# Binding a helix and a strand edge on an Actinomadura protein

An exposed strand edge offers backbone hydrogen bonds, while the greasy face of a helix offers shelter to nonpolar side chains. How can one small protein satisfy both? That was the problem for a 66-residue minibinder against an RNA polymerase alpha subunit C-terminal domain-containing protein from Actinomadura macrotermitis. All structures here were modelled, so read every effect on binding as a prediction.

Target sequence: MNAGDEVAHALPLITLAQALQNIPGVEAWLVSPAQSAPHLIVRNTAPRAFNRLHVSVFELLFVWPDGCAPCASAELAARAIFIALNAPHEPGHRDVRAGCAIRCLGLDENTDRPLHQAGLRTIDDLLKVARKGGLRDIRKIGVIRAVHIHGALLRAGFTIPPP

Starting binder: QKKKTIIRLYGEDPDDEDDLEATLTITRENGKIKADVEIKTKDEETVKRIIKFVKEILEKLAEQLQ

Here is the predicted structure of the unmutated complex.
Amino acid sequence: MNAGDEVAHALPLITLAQALQNIPGVEAWLVSPAQSAPHLIVRNTAPRAFNRLHVSVFELLFVWPDGCAPCASAELAARAIFIALNAPHEPGHRDVRAGCAIRCLGLDENTDRPLHQAGLRTIDDLLKVARKGGLRDIRKIGVIRAVHIHGALLRAGFTIPPP
Amino acid sequence: QKKKTIIRLYGEDPDDEDDLEATLTITRENGKIKADVEIKTKDEETVKRIIKFVKEILEKLAEQLQ
């Protein structure tokens, strides 16, 4: 990604972060990888909250799972994102997000239970381990179960490095 | 009427404090805008990228104020 594209994507996201800052209980962080477009991570800061959304920019739109809003309307986008962040959630649904419980990945019990026993509760908890290559360090998670977890995360739309 | 916005810039993982590359503070006061950058990474190429990025961001934000 060249520098001009990085700034063009980042400016709307910074404006959105400023709008989100006016909403109590919401935090937003800019992620700007060297080799890809920047995106905003938006999360609920309330105790025991685990909901978060990734927001990117595409063709003058803020885009997040199941929604979009014009970049020209950062306040509208912030409200829509806040609503999406706090939307009711059901296990096993197709629109799995990082804040969902791990069981929403649809893993079999023999794979899901060791994750729970290791203290992992949300997909975000699992992503942190997976992105650092630590799945196989989890008790009872060997090569096969690690591959199944990796595949479930990829099918749910998350970006993780190869096992 | 002073408004401060703090932006935490991460390389890839916002839950890993070792991946925090910079903190950008944007201050708006009486129609003026200022950006302060605190660099958190020691990687020289990343520092150069961040400095250039912040300069361009500030330039564009200043254009929006006239």

Initially, the binder's first strand paired with target Leu30 and Ser32, and its helix lay across target Val7, Ala10, Leu11 and Ile14. Each variant was built on the current lead and compared with it.

## The binder's helix and strand-end loop

The first variant, p.Asp15Pro with p.Phe53Arg, ranked far worse. Binder Asp15 had formed a salt bridge with target Arg52, and Phe53 had rested on target Glu6, Val7, Ala10 and Leu30. The variant could not be placed with confidence. Removing the bridge or putting charge on a largely nonpolar patch could each have been responsible.

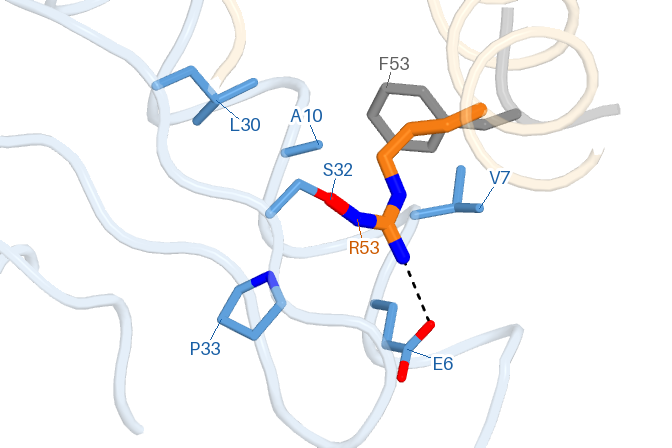
The p.Phe53Arg change near target Glu6, Val7, Ala10 and Leu30, with the old side chain gray, the new one orange and target residues blue. Only one of the repeated predictions is pictured each time, with dashes for its possible hydrogen bonds; a bond that most other predictions lack is treated as absent in the text.

Combining p.Pro14Ile, p.Phe53Asp and p.Glu56Phe gave a poorer predicted binder, with no reliable pose. Binder Pro14 had contacted target Trp29, Val31 and Ile41, and Glu56 had touched Val7. Aspartate at 53 plausibly faced repulsion from target Glu6, although its effect was not isolated.

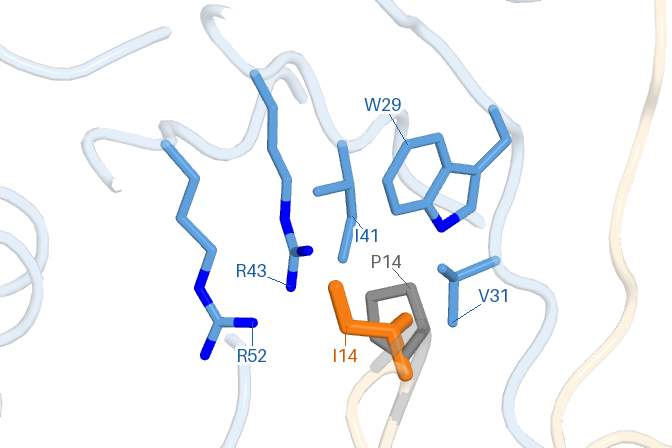
The p.Pro14Ile change beside target Trp29, Val31 and Ile41.

With p.Arg8Leu, p.Glu56Met and p.Ile57Phe, predicted affinity fell sharply. Binder Arg8 had lain against target Trp29, and Ile57 against Leu11 and Ile14. All the replacements were hydrophobic, yet no convincing complex emerged, suggesting that shape mattered as well as greasiness.

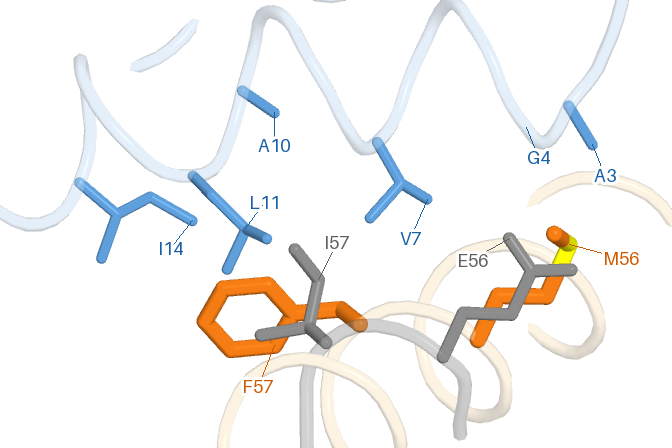
The p.Ile57Phe and p.Glu56Met changes near target Val7, Leu11 and Ile14.

The pair p.Glu56Arg and p.Leu61Thr was predicted to be harmful, and left the pose uncertain. Position 56, which had faced target Val7, remained charged, while the leucine covering target Leu11 became smaller and more polar, perhaps weakening that packing.

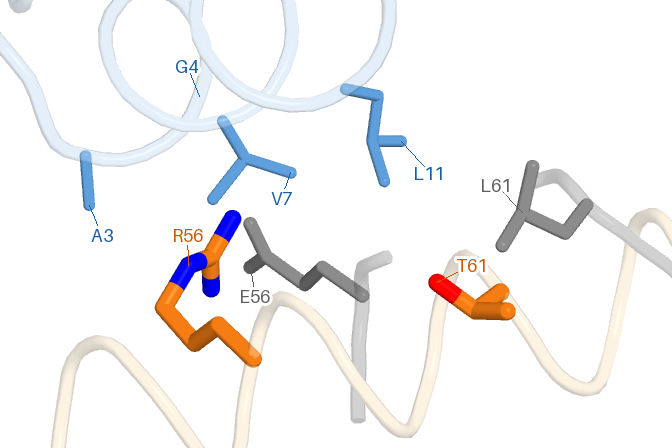
The p.Glu56Arg and p.Leu61Thr changes near target Val7 and Leu11.

For p.Ile57Gly alone, the predicted effect was strongly negative, with no dependable placement. Glycine removed the side chain that had covered target Leu11 and Ile14. It also tends to loosen helices, so both packing and fold may have suffered.

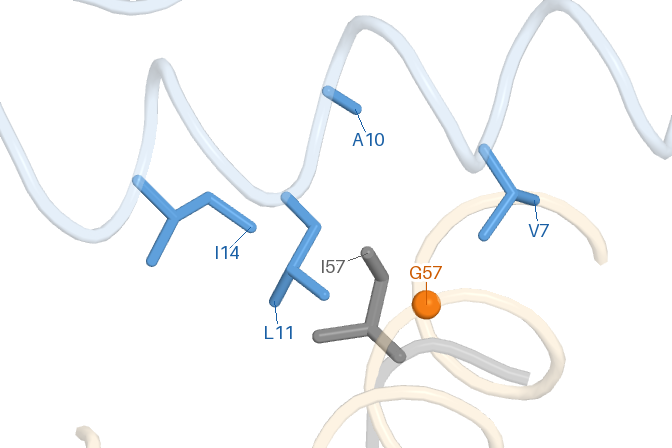
The p.Ile57Gly change opposite target Leu11 and Ile14.

A variant carrying p.Leu9Ile and p.Pro14Phe ranked worse. Binder Leu9 had contacted target Leu30 and Ser32. Altered branching there, or losing the rigid proline beside target Trp29, might have disturbed the fit, but the model was too uncertain to say.

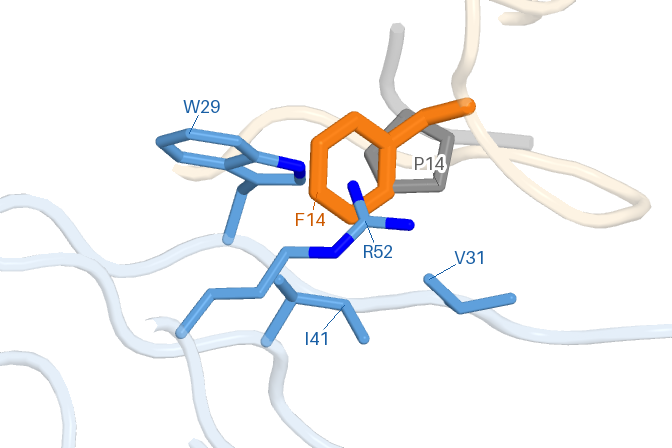
The p.Pro14Phe change beside target Trp29, Val31 and Ile41.

Predicted affinity also fell with p.Glu12Leu and p.Arg49Met, again without a trustworthy pose. Binder Glu12 had only grazed target Val31, whereas Arg49 had made a salt bridge to Glu6 and a hydrogen bond to the Ser32 backbone. Methionine could reproduce neither. The starting design remained the current lead.

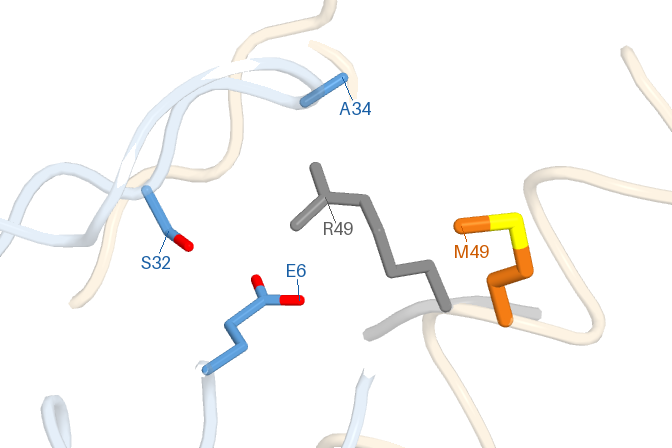
The p.Arg49Met change near target Glu6 and Ser32.

## The paired strands

The changes p.Arg8Glu and p.Glu12Pro produced a better predicted binder, which became the current lead. Binder Glu8 kept the packing on target Trp29 and the backbone bond to Leu30, and added one to Ser32. Pro12 just brushed target Ala34.

The pose shifted too. New backbone bonds joined binder Ile6 to target Leu30 and binder Tyr10 to Ala34. Binder Thr5 moved from target Gln18 and Gln21 to Ile14, and Leu9 left Leu30. The longer strand pairing plausibly explained the gain, though neither change could be credited alone.

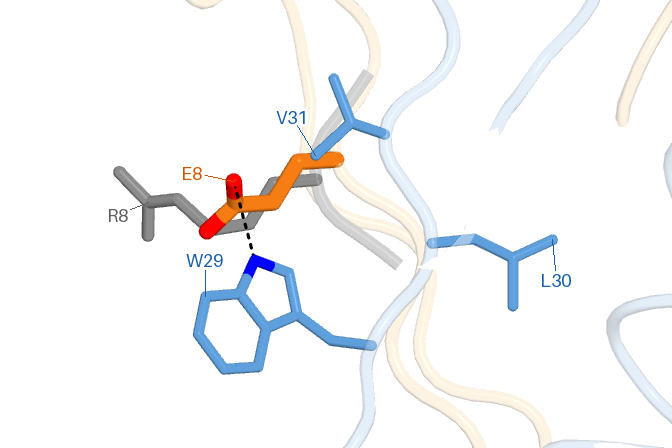
The p.Arg8Glu change near target Trp29, Leu30 and Val31, with the old binder laid onto the new pose.

Next, p.Glu8Gln ranked worse. Glutamine retained the packing and backbone bonds and even added a hydrogen bond to target Trp29, in a shifted pose. These contacts did not explain the decline. Since the side chains are similar in size, the negative charge may have mattered.

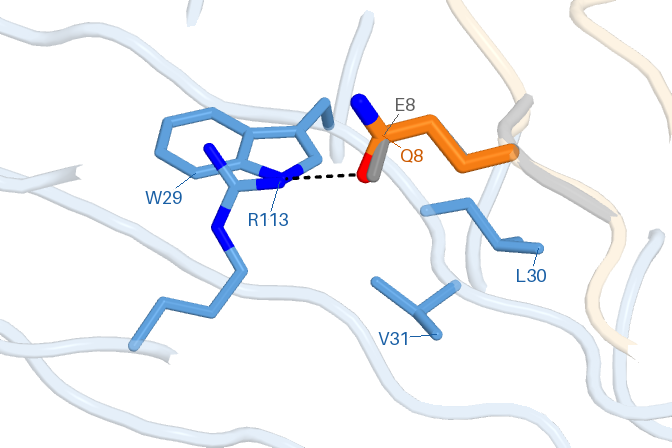
The p.Glu8Gln change near target Trp29 and Arg113, with the old binder laid onto the new pose.

Together, p.Ile7Leu, p.Asp15Tyr and p.Leu61Ala were predicted to be very harmful, and no credible pose resulted. Binder Ile7 had spanned target Ile14 and Leu30, Leu61 had covered Leu11, and Asp15 no longer had a steady partner. Reshaping one hydrophobic contact while trimming another seemed the likelier cause.

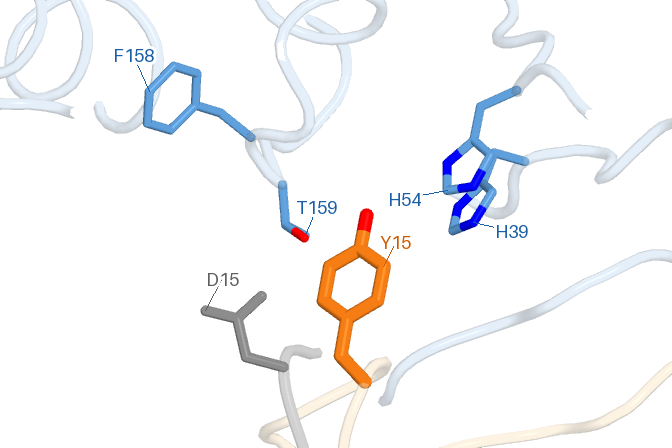
The p.Asp15Tyr change with target His39, His54 and Phe158, the variant laid onto the earlier design's pose.

## Around target Val7 and Trp29

With p.Ile6Arg, p.Glu56Leu and p.Ile57Leu, predicted affinity rose greatly, and this variant took over as the current lead. Binder Arg6 kept its backbone bond to target Leu30 and added packing on Trp29, whose ring suits arginine's long, flat-ended side chain. Leu56 reached target Ala3 as well as Val7, while Leu57 preserved isoleucine's contacts with Val7, Leu11 and Ile14. Binder Lys52 gained contact with Ala3, and Lys60 with Val7.

Leucine favors helices and suits such a nonpolar face, but the three contributions could not be separated.

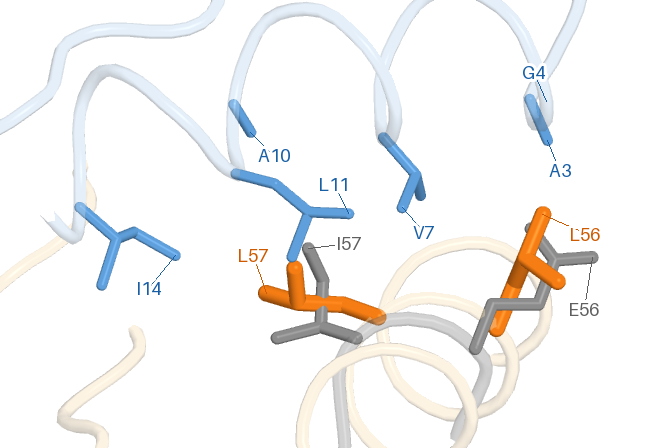
The p.Ile57Leu and p.Glu56Leu changes against target Ala3, Val7, Leu11 and Ile14.

The predicted effect of p.Phe53Val was negative. Phenylalanine had covered target Glu6 and Val7; valine touched Ala3 and Glu6 but lost Val7. Although binder Leu61 picked up target Ile14, the smaller side chain apparently filled this spot less well.

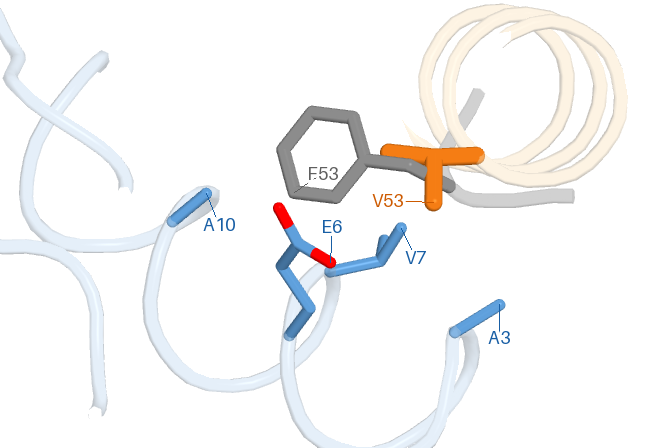
The p.Phe53Val change near target Ala3, Glu6 and Val7.

## The second strand, turns and N-terminus

The single change p.Arg28Ile ranked better and was carried forward. Arginine, on the binder's second strand, had hydrogen-bonded to target Gln18, which isoleucine hardly reached. The contacts did not account for the improvement; isoleucine's preference for strands may have steadied the binder.

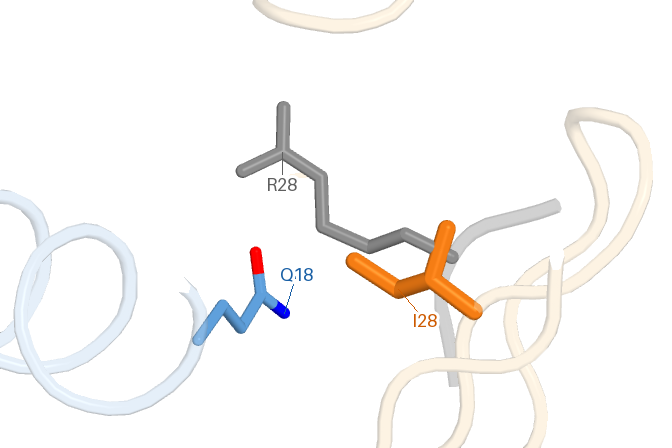
The p.Arg28Ile change beside target Gln18.

Introducing p.Glu44Pro was predicted to be harmless but brought no gain, so it was not kept. Neither residue at this position in the binder's helix made steady contact with the target.

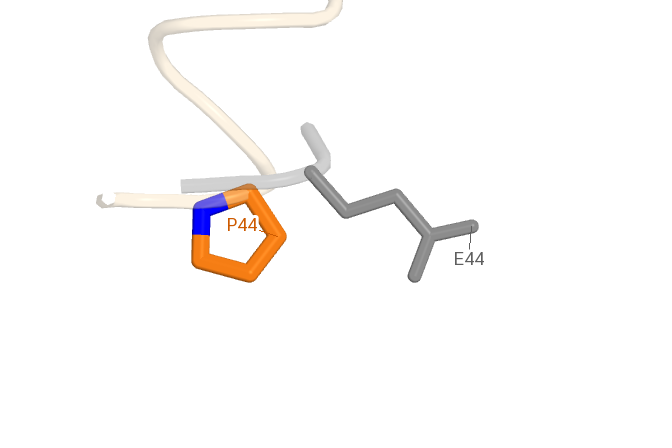
The p.Glu44Pro change, with no target residue close enough to draw.

A variant with p.Asn30Asp and p.Val54Thr ranked about level with the current lead, which stayed. These binder positions, in a loop and the helix, had no lasting target contact before or after. Binder Ile7 lost its packing on target Ile14 at no evident cost.

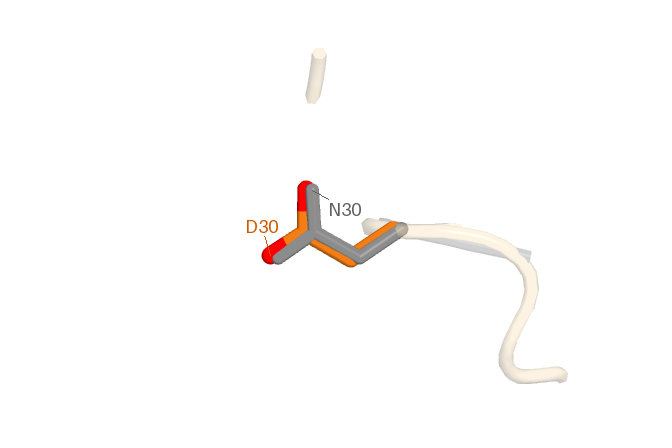
The p.Asn30Asp change, with the old binder laid onto the new pose and no target residue near enough to show.

With p.Lys3Ser and p.Lys4Ile, predicted affinity was essentially unchanged, and neither was adopted. Binder Ser3 still touched target Gln18 and added a hydrogen bond to it. Ile4 retained the bond to target Gln21, which used the binder's backbone and so needed no particular side chain. Binder Ile7 again lost contact with target Ile14.

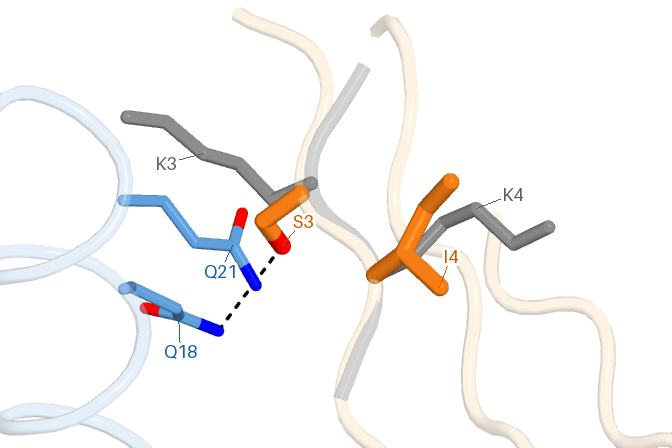
The p.Lys3Ser and p.Lys4Ile changes near target Gln18 and Gln21, with the old binder laid onto the new pose.

## The whole interface

The best design carried p.Ile6Arg, p.Arg8Glu, p.Glu12Pro, p.Arg28Ile, p.Glu56Leu and p.Ile57Leu. It ranked far better than the start, and its interface was modelled with confidence.

Final binder: QKKKTRIELYGPDPDDEDDLEATLTITIENGKIKADVEIKTKDEETVKRIIKFVKLLLEKLAEQLQ

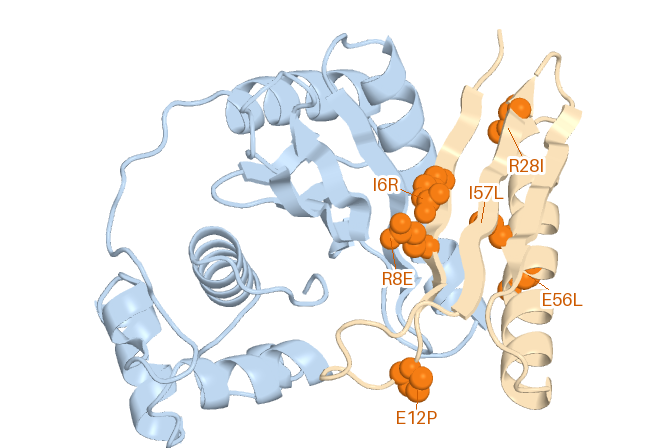
The final complex, with the target pale blue, the binder pale orange and side chains that differ from the start as orange spheres.

The predictions favored extended strand pairing, with the backbone of binder Arg6, Glu8, Tyr10 and Gly11 bonding to target Leu30, Ser32 and Ala34. Arg6 and Glu8 lay against target Trp29, with glutamate preferred to glutamine at 8, and hydrophobic Ile7 linked target Ile14 and Leu30. Behind them, isoleucine was preferred to arginine at binder position 28.

On the helix, they favored a large nonpolar residue such as phenylalanine at binder position 53 and leucines at 56, 57 and 61, covering target Ala3, Val7, Leu11 and Ile14, with Lys52 and Lys60 packing alongside. They argued against shrinking 53 or 57 and, less certainly because other changes came along, against charge at 53, an aromatic ring at 57 or a smaller residue at 61. An extra side-chain hydrogen bond was not, in itself, enough to raise predicted affinity.